# Reading the interface between a nanobody and AlgF

The target is alginate biosynthesis protein AlgF from Rhodobacterales: MISLEFRILCIAVAFWAASSALAQDNSLYTEAASDDASFVRFVGFQGGTLASFAGKTFDLSLVDAGAYIPVSSSTLEDVPAGRFQTVLRKVDGSVVTVVEAARNRQTKVFLFLINTTQQPLELRLADNSATVIEAVPSGESGQRGVNPVSVSLGVFAQGADNPLGAFDVQLQRGQNLSFVATEQGIELIENSFGPVAK

The starting nanobody, numbered sequentially rather than by an antibody scheme: QVQLQESGGGLVEAGGSLRLSCLGSGLTSGLLTRGWFRQAPGKEREFVASILLILDTTNYADSVKGRFTISRDNAKNTVYLQMSSLKPEDTAVYYCAGIDKRGNYVWGQGTQVTVSS

Folding the sequences together gives this model.
């Protein structure tokens, strides 16, 4: 799946530099592969190796649990390029799909709240002294770029004084963390990417 | 451990400006909030300004809003208090502080600011 832009870039790199320089610049390959890509991750699909999303079957044995799978939007039903989505299988076997907030290019730490519960949730400092991600409605997601710090964060129902779950985290530059909420609890996932789906 | 060291205090005329600096050393990455407090003779230590490091959100005492600005320089591990339009009632020992995620305070030694009329 090497795009025309990648092939042109490979020719330029080969002219300039040895083949090892192209192999060391994976960011251009990844960006070219992602021009038309959307990103889906599967959470809670324990024991299974296959999952369906938007008309396509994904082999989950090929990716780390919770990693985003880049996939051409042209191979999916009604999914535009650049969209990030979480597909969560709940304990009762039901499946919920959450469209995540649009991504912006940032050098900070990004935090995400994925709300599959039936109530609005927000992300706050665990001591309830500041809100980091404002109320996220049921079935939606929120995000916030933050500075790297050591911090305790909690997921709260809107209006509540006590967290549904709290986490001590050391936030590092370039790190992205998702708080995935269900009625059974909060799962903290460091965002990562798997191989491009064919 | 974390240590904080203030500098930049001194004597200044009313209406003048002064910038205080708070240099951090040690494990300052454990701090969540950094800020400034002050204590005038015979008074209790009072809050002046703070910056919440995760969001860079600032908070100010009503008495200094619009005149004082807190900022930071991460490369130098330093927090500043820019004081403008100074009044004699701003005369105090100014302390910088750090607060970790568990609510524990770390204090500097203080720097005297004297505003003459």
């Amino acid at each position: 799946m090497i795009s025309l832009e990648f092939r042109i870039l490979c020719i330029a790199v080969a002219f300039w530099a040895a083949s090892s320089a192209l192999a060391q610049d994976n960011s251009l390959y990844t960006e070219a592969a992602s021009d038309d890509a959307s990103f889906v991750r599967f959470v809670g699909f324990q024991g299974g190796t296959l999952a369906s999303f938007a008309g396509k079957t994904f082999d989950l044995s090929l990716v780390d649990a919770g990693a985003y799978i880049p996939v051409s939007s042209s191979t999916l039903e009604d999914v535009p390029a650049g969209r990030f989505q979480t597909v969560l299988r709940k304990v009762d076997g039901s499946v919920v799909t959450v469209v995540e907030a649009a991504r912006n290019r940032q050098t900070k730490v990004f935090l995400f709240l994925i709300n599959t519960t039936q109530q609005p949730l927000e992300l706050r400092l665990a001591d309830n002294s500041a809100t980091v991600i404002e109320a996220v409605p049921s079935g939606e997601s929120g995000q916030r770029g933050v500075n790297p710090v050591s911090v305790s964060l909690g997921v709260f129902a809107q209006g509540a004084d006590n967290p549904l779950g709290a986490f001590d985290v050391q936030l590092q530059r370039g790190q992205n963390l998702s708080f995935v909420a269900t009625e059974q609890g909060i799962e903290l996932i460091e965002n990562s990417f798997g191989p491009v789906a064919k | 451990q974390v240590q904080l060291q203030e500098s930049g205090g001194g004597l200044v005329e009313a209406g003048g400006s002064l910038r205080l600096s708070c240099l951090g050393s040690g494990l300052t990455s454990g701090l969540l909030t950094r800020g400034w407090f002050r204590q005038a003779p015979g008074k209790e230590r009072e809050f002046v300004a703070s910056i919440l490091l995760i969001l860079d959100t600032t908070n100010y005492a009503d008495s200094v809003k619009g005149r004082f600005t807190i900022s930071r320089d991460n490369a130098k591990n330093t927090v500043y208090l820019q004081m403008s339009s100074l009044k004699p009632e701003d005369t105090a020992v100014y302390y910088c502080a750090g607060i970790d995620k568990r609510g524990n305070y770390v204090w500097g030694q203080g720097t005297q600011v004297t505003v003459s009329s």

Every structure and outcome here is a computed prediction, unconfirmed by experiment.

## 1. I54->Y

The binder's I54, in CDR2, rests against target V146, V149 and V151 and forms a backbone-to-backbone hydrogen bond with N147. How does tyrosine fare here?

The candidate ranks far lower than its parent, the best design so far, and cannot be placed reliably on the target. A large ring with a polar hydroxyl probably fits poorly among the valines.

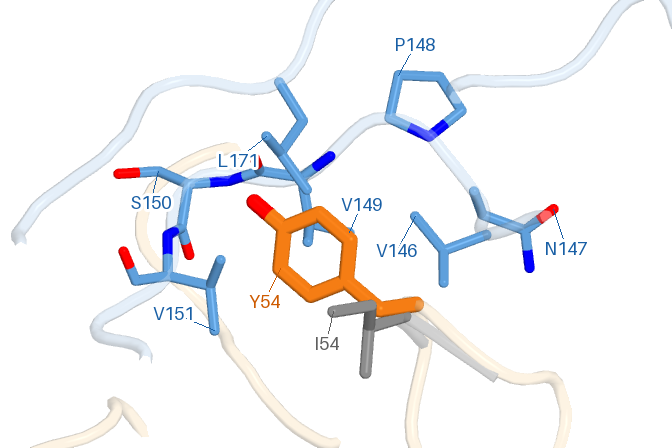
I54->Y laid onto the parent's pose near V146, N147, V149 and V151, with the old side chain gray, the new one orange and target residues blue. Dashes in these pictures mark polar contacts in a single prediction; the discussion ignores those that don't recur across predictions.

## 2. T57->E

The binder's T57, also in CDR2, makes no consistent contact with AlgF. What does a negative charge do there?

The mutation is predicted to be tolerated, without gain, so the parent stays. E57 only grazes target R144. Opposite charges can pair, but these seem to meet too loosely to matter.

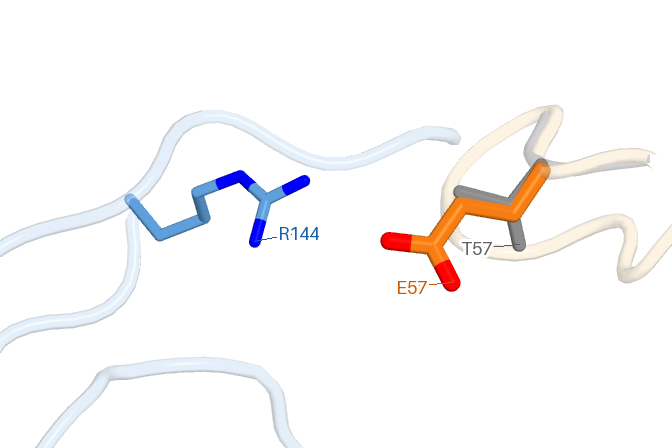
T57->E beside target R144.

## 3. I54->F

Phenylalanine is tyrosine without the hydroxyl. Can it take over from binder I54 against target V146, V149 and V151?

It underperforms in silico, though less severely than tyrosine, and again the binding pose is uncertain. The hydroxyl is thus unlikely to be the whole problem: the rigid ring itself seems to suit this site poorly.

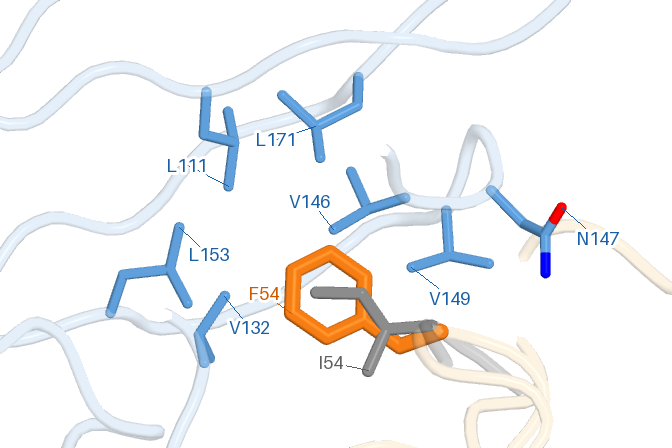
I54->F among target residues including V146, N147, V149 and L171.

## 4. L55->I

In CDR2, the binder's L55 lies against target V132 and R144. Does it matter where this side chain branches?

The candidate ranks level with the parent and is not kept. I55 retains the contact with R144 but loses V132, which suggests that the V132 contact contributes little.

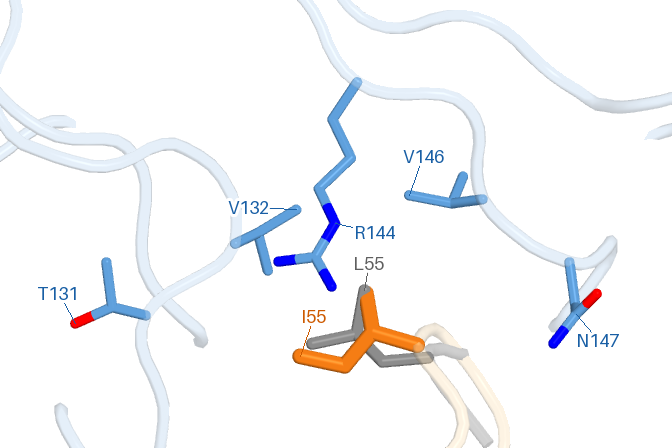
L55->I near target V132, R144 and V146.

## 5. I99->K

The binder's I99, in CDR3, has no lasting contact with the target. What happens when it becomes a charged lysine?

This candidate ranks higher and becomes the parent. K99 makes no lasting contact either, so the contacts do not explain the gain. An effect on the shape or exposed surface of CDR3 is possible, but speculative.

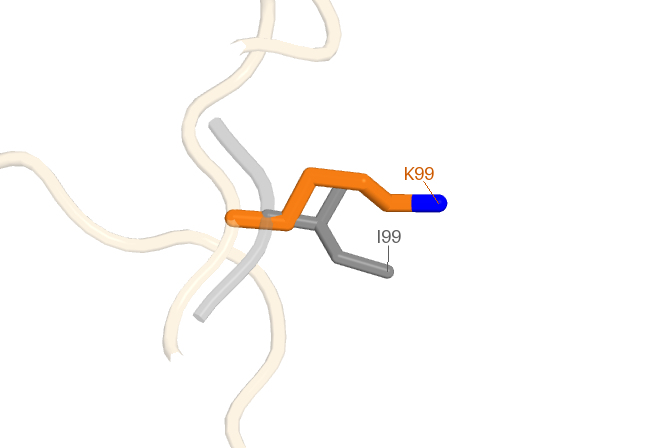
I99->K, with no target residue close enough to be drawn.

## 6. I54->A

Alanine trims binder I54, which meets target V146, V149 and V151, to a methyl group. How does a smaller residue do?

The mutation is predicted to be severely damaging, and no dependable pose emerges. Alanine could still form the backbone bond to target N147, so the likely loss is the hydrophobic bulk that covers the valines.

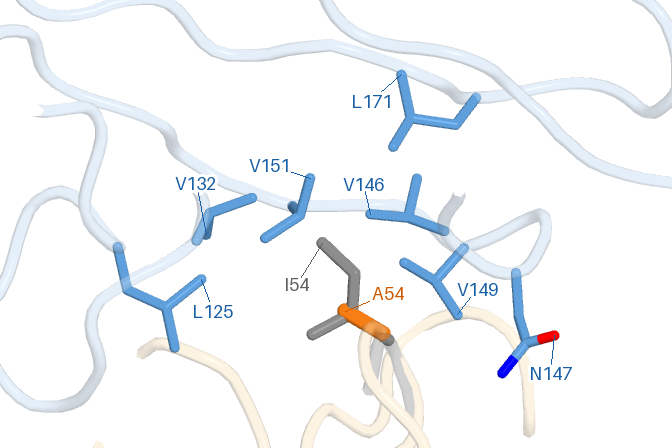
I54->A near target L125, V146, V149, V151 and L171.

## 7. I54->P

Binder I54 engages the target's valines through its side chain and N147 through its backbone. What about proline, whose nonpolar ring joins the two?

It ranks far below the parent, with the binder's placement unresolved. Proline has a short reach, lacks a backbone NH and restricts the loop, so it may disturb both the packing and the hydrogen bonding.

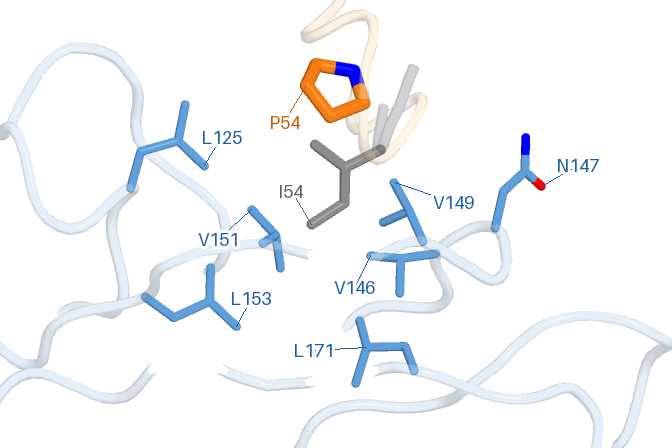
I54->P near target V146, N147, V149 and V151.

## 8. L55->I

This mutation returns in the parent carrying K99, where binder L55 leans on target V132. Does the new background change the answer?

The effect is again neutral, and the parent stands. I55 contacts target R144 instead. Elsewhere, binder L32 gains target V149, K101 gains D168, and I54 gains a backbone hydrogen bond to N147. Extra contacts evidently need not lift a design's rank.

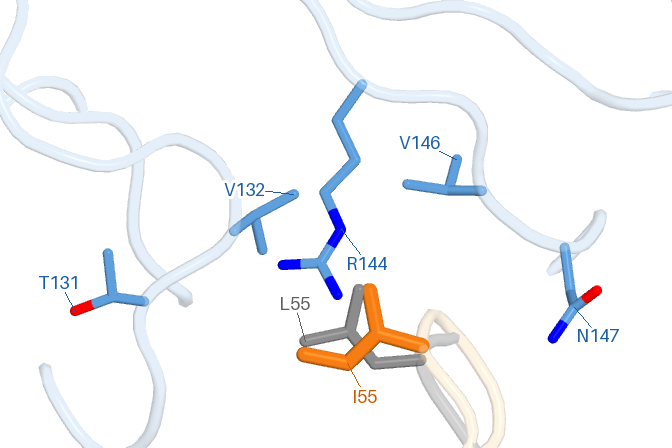
L55->I in the K99 background, near target T131, V132 and R144.

## 9. K101->F

The binder's K101, in CDR3, hydrogen bonds to target S150 and lies against V151. What comes of trading its charge for an aromatic ring?

The candidate outperforms the parent in silico and replaces it. F101 gives up the hydrogen bond but spreads across target S150, V151, S152 and D168, while binder L32 picks up target V149. A broad, flat ring probably covers this strand surface better than a flexible lysine.

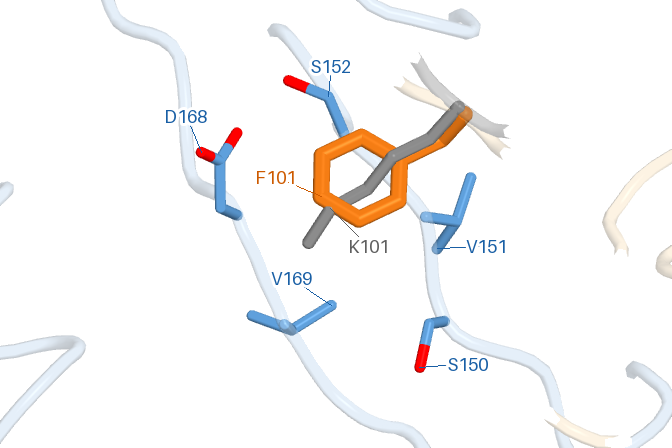
K101->F beside target S150, V151, S152 and D168.

## 10. L53->V

In CDR2, the binder's L53 hydrogen bonds to target N147 through its backbone. What does a shorter side chain change?

The mutation is predicted to be advantageous and joins K99 and F101 in the parent. V53 keeps the bond and adds contact with target V149, while binder S29 in CDR1 gains a backbone-to-backbone hydrogen bond with target S150. The compact valine may let both loops settle closer.

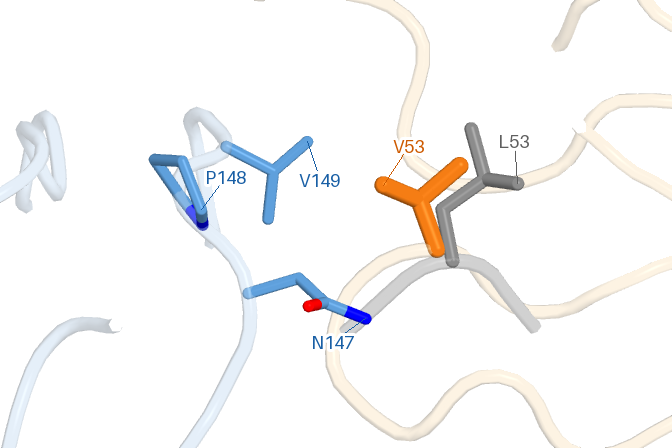
L53->V beside target N147, P148 and V149.

## 11. L32->F

The binder's L32, in CDR1, sits against target V149 and V151. How does phenylalanine handle this hydrophobic spot?

The candidate ranks much lower. F32 comes near target L125, D127, V149, S150 and V151 but only brushes them. The ring is probably too bulky to nestle where leucine does, so a snug fit gives way to glancing contacts.

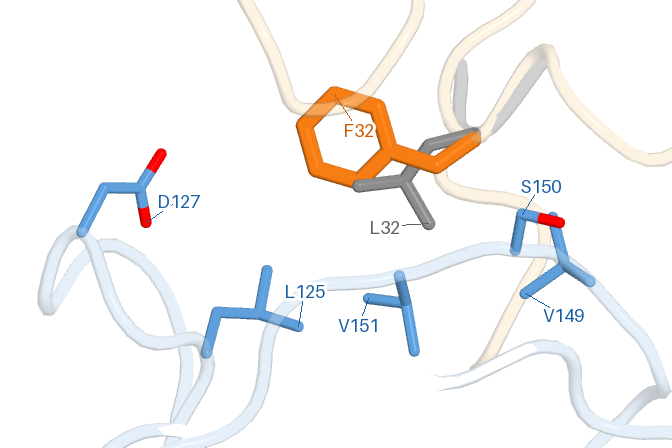
L32->F near target L125, D127, V149, S150 and V151.

## 12. L55->F

In the current parent, binder L55 only skims target A130, T131, V132, R144, V146 and N147. What does a larger side chain do here?

It underperforms in silico. F55 does press more firmly on V132, R144 and V146, so the contacts alone do not explain the drop. Since isoleucine is tolerated, the ring's bulk may shift the loop that also carries binder I54.

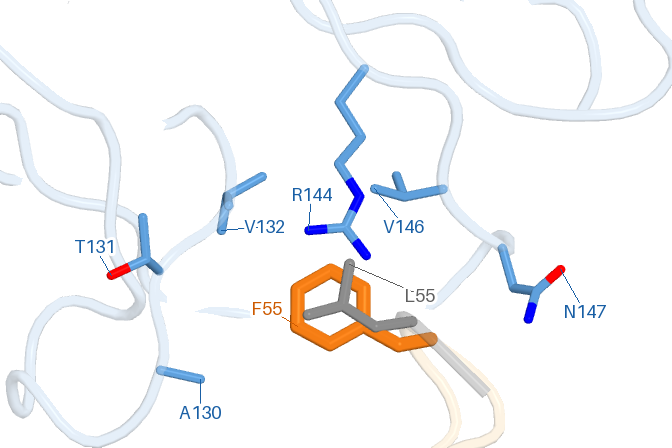
L55->F near target V132, R144 and V146.

## 13. I54->L

Binder I54 now reaches target L125 and L171 as well as V146, V149 and V151, and still bonds to the N147 backbone. How does its isomer compare?

Leucine is predicted to be tolerated but no better, so I54 stays. L54 keeps the valine contacts and the backbone bond while losing L125 and L171. Given the results for tyrosine, phenylalanine, alanine and proline, the site appears to need a branched aliphatic side chain of about this size.

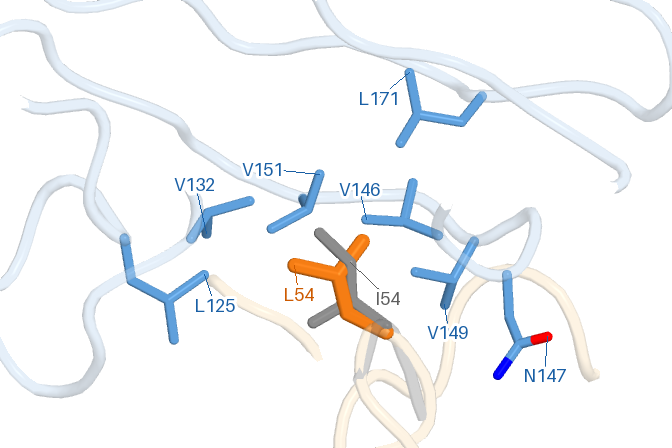
I54->L among target L125, V146, N147, V149, V151 and L171.

## 14. L31->E

The binder's L31, in CDR1, makes only faint contact with target V149. What follows if it becomes glutamate?

The candidate falls far below the parent in rank. E31 touches V149 just as faintly, but the parent's salt bridge between binder R102 and target D168 disappears. The cause seems indirect: leucine may support the arrangement of the loops, or the new charge may draw R102 away.

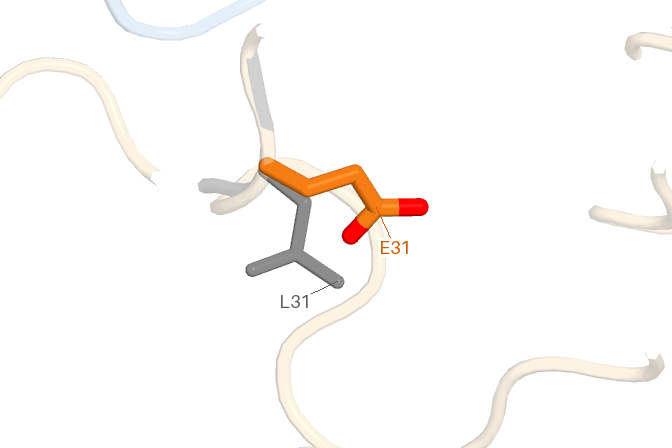
L31->E, with no target residue near enough to be shown.

## 15. T28->V

The binder's T28, in CDR1, has no regular partner on AlgF. Does replacing its hydroxyl with a methyl group make a difference?

The ranking is essentially unchanged, and the parent is retained. V28 makes no regular contact either, so this similarly sized residue probably leaves the interface as it is.

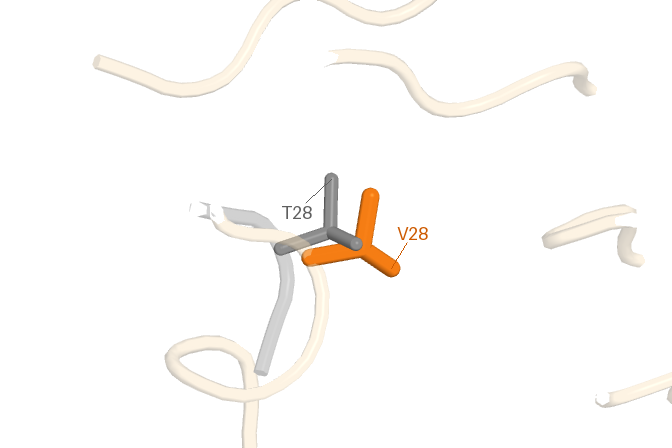
T28->V, with no target residue within drawing range.

## 16. F101->I

Binder F101 covers target S150, V151, S152 and D168. How does a different hydrophobic residue perform there?

The mutation is predicted to be highly damaging. I101 holds on only to V151, and the neighboring salt bridge from binder R102 to target D168 is lost. Hydrophobicity alone seems insufficient: the ring's breadth probably covers the surface and helps position R102.

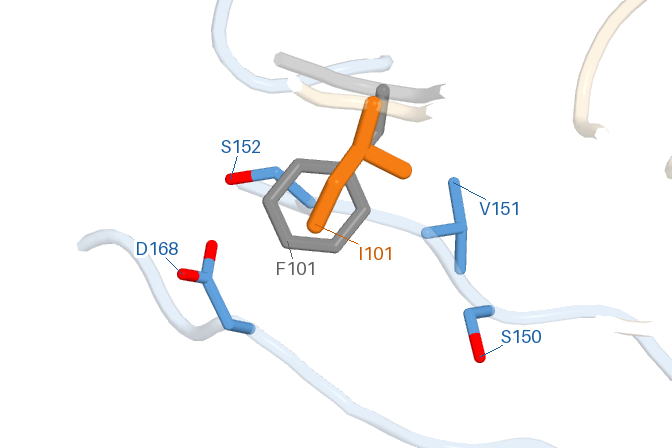
F101->I beside target S150, V151, S152 and D168.

## What AlgF asks of a binder

The best design is candidate 10, carrying L53->V + I99->K + K101->F. It ranks far higher than the starting nanobody, and its interface is predicted with confidence.

Its sequence is: QVQLQESGGGLVEAGGSLRLSCLGSGLTSGLLTRGWFRQAPGKEREFVASILVILDTTNYADSVKGRFTISRDNAKNTVYLQMSSLKPEDTAVYYCAGKDFRGNYVWGQGTQVTVSS

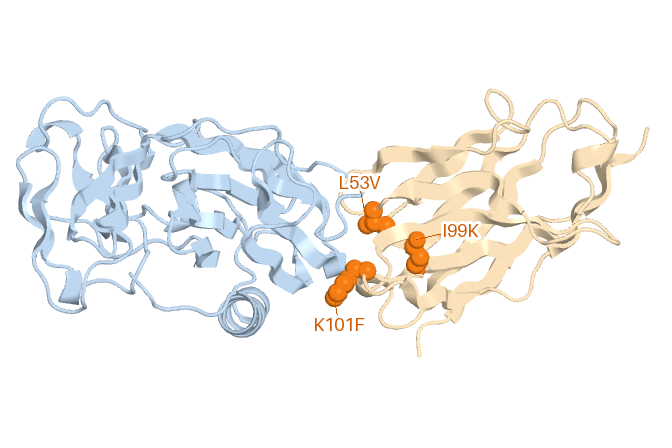
The whole final complex, with the target pale blue, the binder pale orange and the side chains that differ from the start as orange spheres.

The predictions favor a binder that grips the target's stretch from V146 to S152 with well-fitted hydrophobic side chains. Binder position 54 is central and takes isoleucine or leucine against target V146, V149 and V151. Around it, the binder's L32 covers V149 and V151, V53 meets V149, and L52 meets L125. At binder position 101, the favored residue is phenylalanine, lying across target S150 to S152 and D168.

Polar contacts frame this core. The backbones of binder V53 and I54, along with D56, hydrogen bond to target N147, binder S29 pairs with the backbone of target S150, and binder R102 forms a salt bridge with target D168. Lysine is favored over isoleucine at binder position 99, though it makes no steady contact.

On the binder, T28->V, L55->I and T57->E make little difference. The predictions argue against aromatic rings at 32, 54 and 55, alanine or proline at 54, glutamate at 31 and isoleucine in place of F101. What they favor is a hydrophobic shape matched to each spot: branched aliphatic side chains on the valine patch, and a flat ring on the strand surface beside it.